Student: The target is acetyl-CoA synthetase from Desulfococcus sp. 4484_242, possibly just one domain: MKLNLSNADQVRAAFEVIMKNAGKVAPRENIVGTLLSPMVPPGQECIIGMIRDTQFGPVIMFGLGGIFVEVLKDVSFRVAPLADEDIDEMIREIKGYKILTGVRGEKAKDIESIKGVLAKLSEIVIDNPEINELDLNPVIVHEKGLSIVDSRVLIG

The starting design is an 84-residue minibinder: SDDDDLYNVTIRIRVRSDDDEEEFVIQLPYPLPKASPEELRRSAETIGRAVRLRFPGDDYEITITAEPVVEGDGPSETVRLRRR

Predicted starting complex, target first:
């Protein structure tokens, strides 16, 4: 299923579809994933993850994909629920933030769409405690909107 | 009572590769009831799993510190989990 998520409402709708399919396929301890076909326009790769801790609740991670995460460990963490300030700080504190604002003649990526996904994810994981792990990787951020290419949800 | 005692929790994540060490600090936004060392270690294991998924092959250390909100309500608790 191809998703072009340009605002919070579209993100919520897409995530609810993923959650509905996860419930049908893996109601308890199974791992459920989603893979979108290769019709994704180019953009900046990002990774958004969540793991739930029984003491601390949902721990949410944001980072740029590729070498920024794997080599440079350029990620940020916050505990849900995410306030607007948490979301702003998560995005701005990664060292690669300038890539999102535009470098070497490229136009800025849709940071507001990233904020929308983080805000909606925070709501979803608070409202659905059965979600133990979630991984949106890659998320391709365009000049307008973003595309969630692959998602995995562990229901537990 | 012990059930009413609250603790401020700080999670420190250290990830080390050949030439680099990165540290992430998460201050929980609200205090929690006292957790046993075993409960804190289990939380460290959960967080460590997330770290291992993102940084496979790197060494890491998870440190969780719980400090009482009211000074004098008891000692701080610290749990460390290290993987190589």
């Amino acid at each position: 299923m191809k998703l072009n998520l340009s605002n919070a409402d579209q993100v919520r709708a897409a995530f609810e579809v993923i959650m509905k399919n996860a419930g049908k396929v893996a109601p308890r301890e199974n791992i459920v994933g989603t893979l979108l076909s290769p019709m994704v326009p180019p953009g900046q790769e990002c990774i958004i993850g969540m793991i739930r801790d029984t003491q601390f609740g949902p721990v949410i991670m944001f980072g740029l994909g590729g070498i920024f995460v794997e080599v440079l460990k350029d990620v940020s963490f916050r505990v849900a629920p995410l306030a607007d300030e948490d979301i702003d700080e998560m995005i701005r504190e990664i060292k690669g933030y300038k890539i999102l604002t535009g470098v070497r003649g490229e136009k800025a990526k849709d940071i507001e769409s990233i904020k929308g996904v983080l805000a909606k994810l925070s709501e979803i994981v608070i409202d659905n405690p059965e979600i133990n792990e979630l991984d949106l990787n890659p998320v391709i951020v365009h000049e307008k909107g973003l595309s969630i290419v692959d998602s995995r949800v562990l229901i537990g | 009572s012990d059930d009413d005692d609250l603790y401020n929790v700080t999670i420190r994540i250290r990830v080390r590769s050949d030439d680099d060490e990165e540290e992430f600090v998460i201050q929980l936004p609200y205090p929690l009831p006292k957790a046993s060392p075993e409960e804190l270690r289990r939380s460290a294991e959960t967080i460590g799993r997330a770290v291992r998924l993102r940084f496979p092959g790197d060494d890491y250390e998870i440190t969780i510190t719980a400090e009482p909100v009211v000074e004098g309500d008891g000692p701080s608790e610290t749990v460390r989990l290290r993987r190589r």

Where do they meet?

Tutor: The target offers a hydrophobic surface, including Ile51, Phe56, Val69, Val75, Phe77 and Val79, alongside polar residues such as Asp53, Gln55 and Lys73. The binder covers it with strands, loops and a helix. All structures and binding effects here are computed, not measured.

Student: Does the binder mutation p.Phe55Trp reduce predicted affinity for the target?

Tutor: No, it raises it. In this loop, phenylalanine rests against target Val69, Lys73 and Val75. Tryptophan lies against Glu70, Lys73 and Val75 and hydrogen-bonds to the Val69 backbone. Its ring NH, a donor that phenylalanine lacks, plausibly explains the gain. This variant becomes the best design so far.

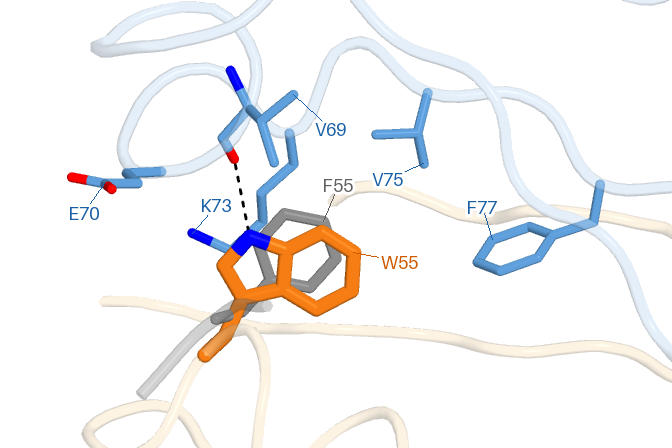
The p.Phe55Trp site, with the old side chain gray, the new one orange, and target Val69, Glu70, Lys73, Val75 and Phe77 blue. Here and below, any dashes link polar atoms that lie close in one sampled model; some don't hold up in repeat predictions, and the text doesn't count them.

Student: In the model, does adding p.Arg42Thr tighten or loosen the complex?

Tutor: Neither; it is about the same, so the mutation is dropped. The helix's Arg42 only grazes target Asp53, and threonine makes no lasting contact. A salt bridge between binder Arg49 and target Glu133 also disappears, at no evident cost.

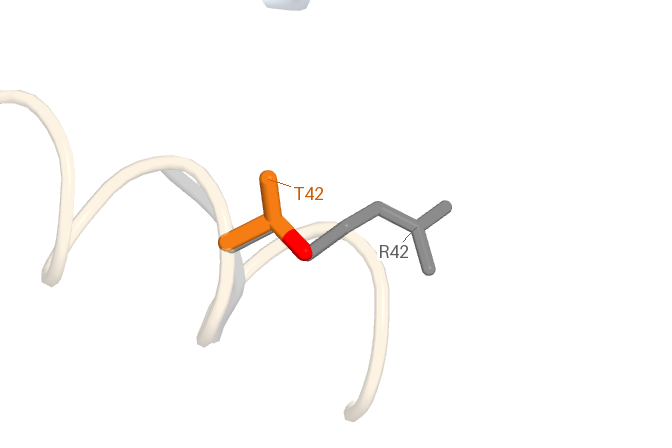
The p.Arg42Thr site, with no target residue near enough to draw.

Student: Assess whether p.Pro29Met + p.Ser43His damages predicted binding.

Tutor: It does, severely, and the pair is discarded. Beforehand, the loop's Pro29 brushes target Val79, while the helix's Ser43 hydrogen-bonds to target Asp53 and touches Phe56. The variant cannot be placed reliably on the target, so its contacts are unknown, and neither mutation can be singled out.

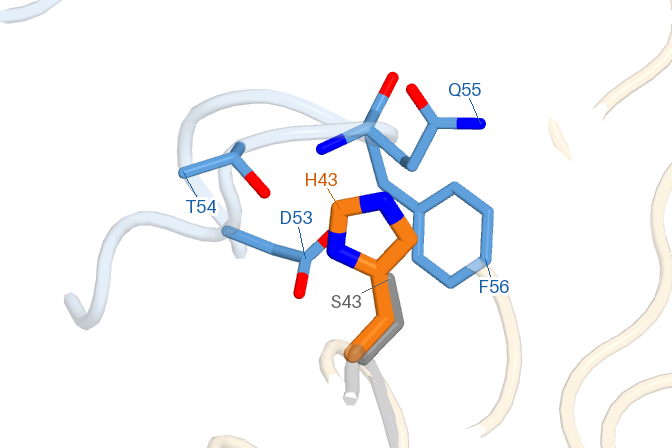
The p.Ser43His mutation, overlaid on the earlier pose beside target Asp53, Gln55 and Phe56.

Student: Does p.Leu32Val + p.Ser43Ile reduce the expected affinity?

Tutor: Yes, greatly, so neither is kept. Binder Leu32, in a loop, and Ser43 both lean on target Phe56. Valine is shorter than leucine, and isoleucine lacks serine's hydroxyl. Either might matter, but there is no dependable modelled arrangement to inspect.

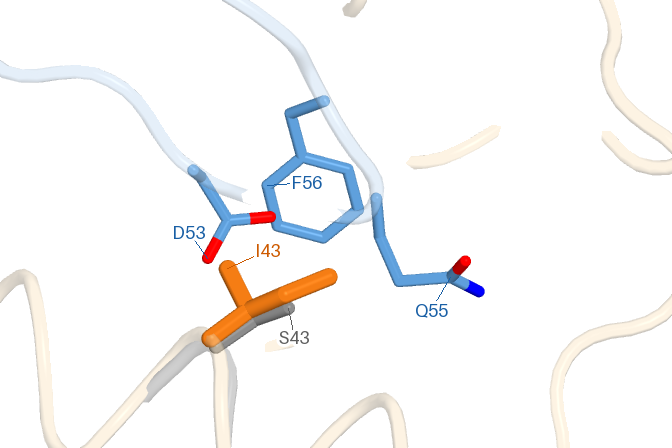
The p.Ser43Ile mutation, superimposed on the earlier pose near target Asp53, Gln55 and Phe56.

Student: Does p.Leu28Pro + p.Trp55Phe tighten or loosen the modelled complex?

Tutor: It loosens it, and the best design so far stands. The loop's Leu28 touches target Phe56 and Val79, whereas proline reaches only Val79. Restoring binder Phe55 gives up the hydrogen bond to target Val69 and the Glu70 contact. This variant cannot separate those losses.

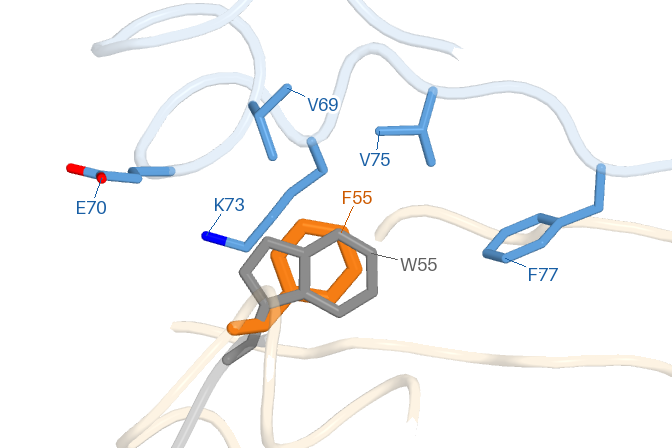
The p.Trp55Phe site among target Val69, Glu70, Lys73 and Val75.

Student: Is p.Pro29Ser predicted to damage binding?

Tutor: It is; binding suffers, so proline stays. A glancing contact with target Val79 gives way to an equally faint one with Asp86, which explains little. Proline restricts the backbone and may help hold this loop in shape.

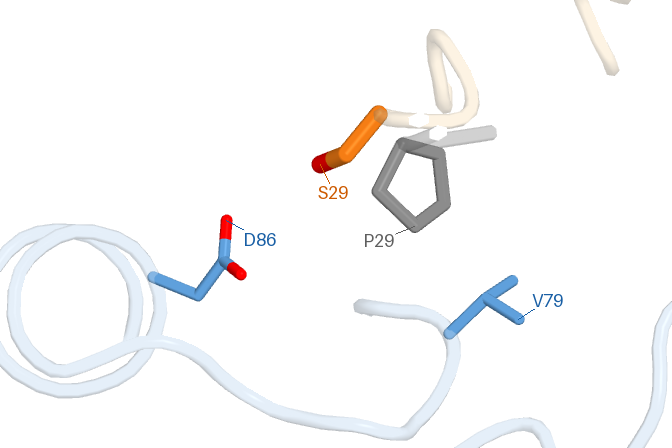
The p.Pro29Ser site with target Val79 and Asp86.

Student: Does p.Lys34Pro + p.Trp55Phe reduce computed affinity?

Tutor: Yes, it does, and both are set aside. Neither lysine nor proline at loop position 34 holds a target contact. Binder Phe55 again lacks the bond to target Val69 and the Glu70 contact, a likely cost, although proline could also affect the loop.

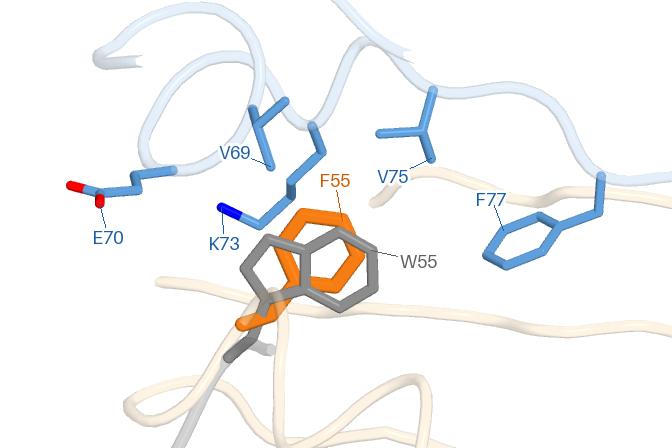
The p.Trp55Phe mutation beside target Val69, Glu70, Lys73 and Val75.

Student: In the model, does p.Leu28Pro alone tighten or loosen the complex?

Tutor: Neither appreciably, so Leu28 remains. Proline keeps target Val79 but loses Phe56. Binder Ile13 also parts from target Phe77, and binder Thr46 from target Asp53. Since this is tolerated, p.Trp55Phe looks the likelier cause of the loss when the two are paired.

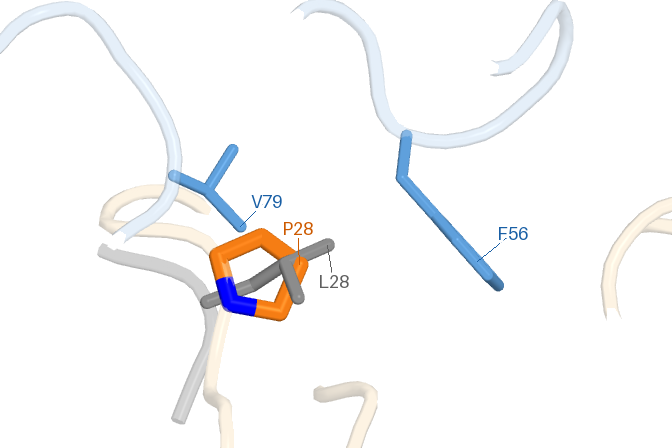
The p.Leu28Pro site with target Phe56 and Val79.

Student: Assess whether p.Glu23Pro + p.Ser43Ile damages modelled binding.

Tutor: It does, badly, and the variant is dropped. Binder Glu23, in the second strand, has no stable target contact, while Ser43 bonds to target Asp53. No trustworthy placement emerges afterwards. Proline may disrupt the strand, isoleucine may fit poorly beside the aspartate, or both.

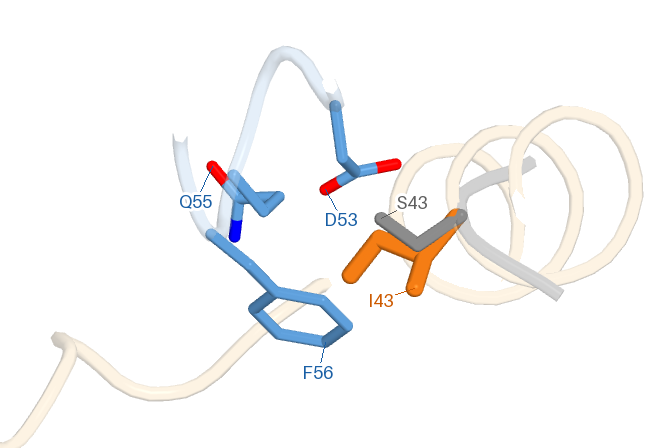
The p.Ser43Ile mutation, overlaid on the earlier pose with target Asp53, Gln55 and Phe56.

Student: Does p.Trp55Phe + p.Ile64Val reduce predicted affinity?

Tutor: Yes, sharply, so neither carries forward. The hydrogen bond to target Val69 goes again. At position 64, in the third strand, the smaller valine still touches target Phe56. Elsewhere, binder Ile47 gains target Val59, and binder Glu39 loses target Gln55. Poorer filling around Phe56 might contribute, but the contacts don't fully explain so large a drop.

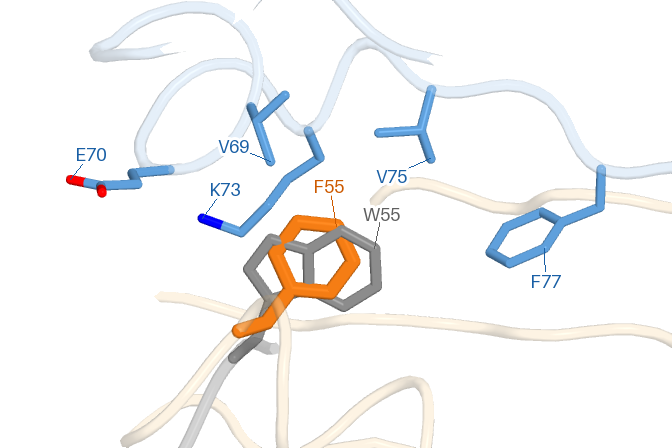
The p.Trp55Phe site facing target Val69, Glu70, Lys73 and Val75.

Student: Does p.Phe24Leu tighten or loosen the computed complex?

Tutor: It loosens it, so Phe24 stays. From the second strand, its ring spans target Lys73, Val75 and Phe77, while leucine reaches only the last two. A broad ring probably covers this patch better, including the hydrocarbon stem of the lysine. New packing between binder Trp55 and target Val69 doesn't compensate.

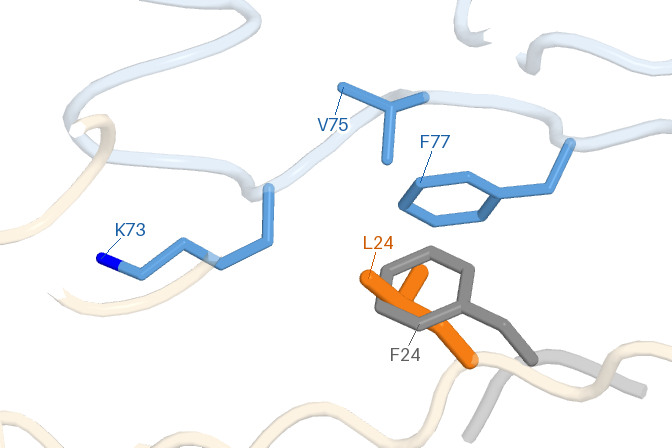
The p.Phe24Leu site with target Lys73, Val75 and Phe77.

Student: Is p.Glu39Asp + p.Ser43His expected to damage binding?

Tutor: It is, heavily, and both are rejected. Shortening the helix's Glu39 removes its contact with target Gln55. Yet His43 hydrogen-bonds to target Asp53 and Gln55 and still touches Phe56, while binder Leu32 and the Pro33 backbone also engage Gln55. These contacts don't explain the result. Fitting histidine into serine's space may impose strain, but the mutation isn't isolated.

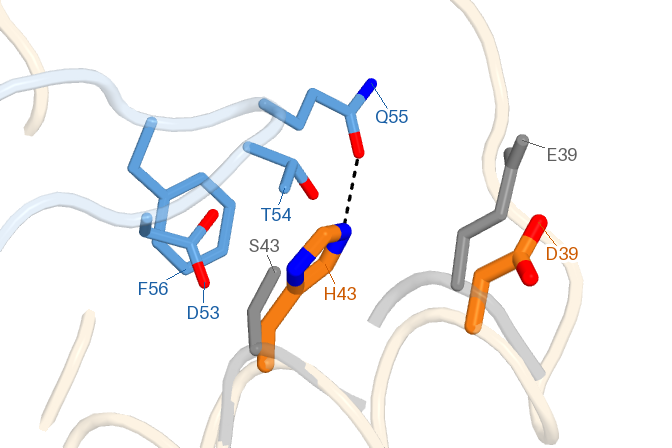
The p.Glu39Asp + p.Ser43His sites with target Asp53, Thr54, Gln55 and Phe56.

Student: Does p.Ala35Leu + p.Glu39Lys reduce modelled affinity?

Tutor: No, it raises it, and both join p.Phe55Trp in the best design so far. The loop's Ala35 scarcely reaches target Gln55, whereas leucine settles against it. Lys39 maintains the contact that glutamate has with that glutamine. Fuller packing there may help, as may the charge reversal, so neither mutation gets sole credit.

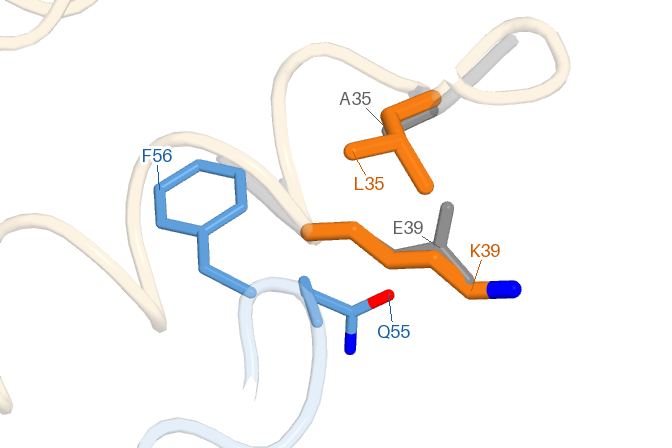
The p.Ala35Leu + p.Glu39Lys sites with target Gln55 and Phe56.

Student: On that background, does p.Trp55Phe tighten or loosen the modelled complex?

Tutor: It loosens it, so tryptophan stays. Phenylalanine touches target Val69, Lys73 and Val75 but forfeits the backbone hydrogen bond and the Glu70 contact. With no second mutation involved, this supports the idea that those interactions matter.

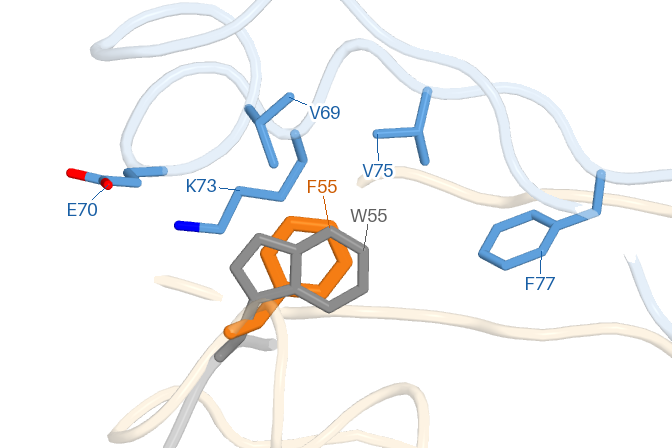
The p.Trp55Phe mutation near target Val69, Glu70, Lys73 and Val75.

Student: Assess whether p.Ile26Ala + p.Arg42Asp damages predicted binding.

Tutor: It doesn't; binding improves, and both enter the best design so far. In the second strand, Ile26 touches target Phe77, while alanine touches both Phe77 and Arg78. Binder Ile11 now reaches Phe77 too, suggesting that the smaller side chain lets the sheet sit closer. Asp42 skims target Asp53 and Gln55, where arginine has no persistent contact. Each mutation's share is unknown.

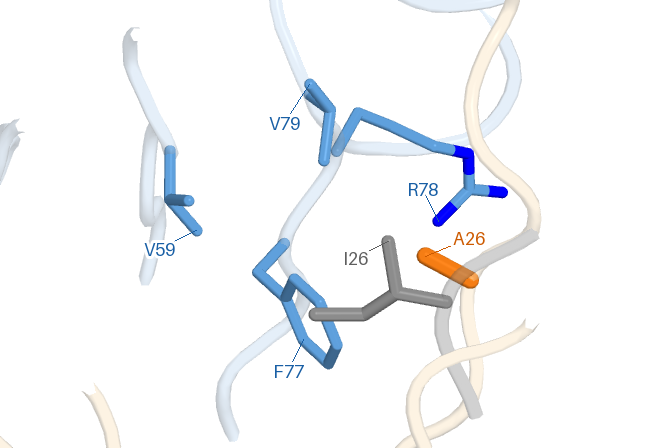
The p.Ile26Ala site with target Val59, Phe77, Arg78 and Val79.

Student: Does p.Leu6Glu + p.Asp20Gly reduce the expected affinity?

Tutor: No, it leaves it about as is, and neither is adopted. Binder positions 6, in a loop, and 20, in the second strand, make no sustained target contact before or after, which fits that result.

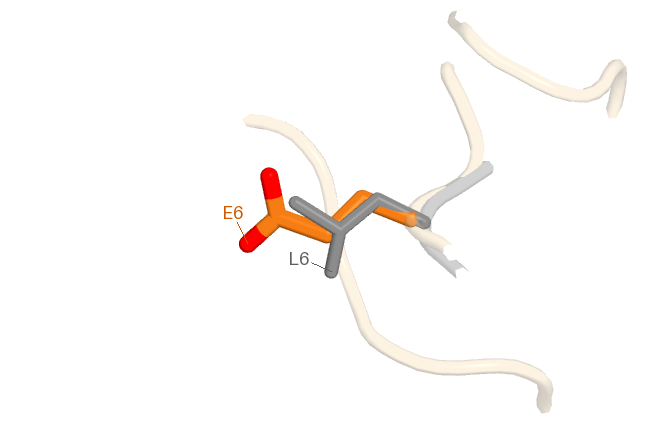
The p.Leu6Glu site, with no target residue close enough to show.

Student: Which design is best overall?

Tutor: The one carrying p.Ile26Ala + p.Ala35Leu + p.Glu39Lys + p.Arg42Asp + p.Phe55Trp. It is predicted to bind far better than the start, with a confidently modelled interface. Its sequence is: SDDDDLYNVTIRIRVRSDDDEEEFVAQLPYPLPKLSPEKLRDSAETIGRAVRLRWPGDDYEITITAEPVVEGDGPSETVRLRRR

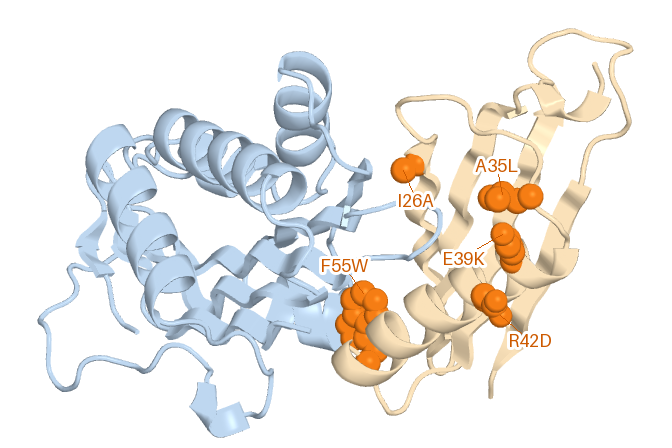
The final complex, with the target pale blue, the binder pale orange and the side chains that differ from the start as orange spheres.

Student: What does this target want from a binder?

Tutor: The predictions favor hydrophobic cover for two target rings. Binder Val9, Ile11, Leu28, Leu32, Leu40, Ile47 and Ile64 surround target Phe56, while binder Ile11, Ile13, Phe24 and Ala26 meet target Phe77. Binder Glu22, Arg54 and Asp58 add salt bridges to target Lys95, Asp135 and Lys73 respectively, though no variant tests them.

The clearest preferences in the binder are tryptophan at 55, offering both packing and a hydrogen bond, phenylalanine over leucine at 24, and proline over serine at 29. Leu35 with Lys39, both against target Gln55, and the small Ala26 with Asp42 are favored as pairs.

The predictions argue against shrinking the aromatics at 24 and 55, and suggest caution about shortening Ile64. They also favor keeping the small, polar Ser43 beside target Asp53: every variant with histidine or isoleucine there fares far worse, although each carries a second mutation.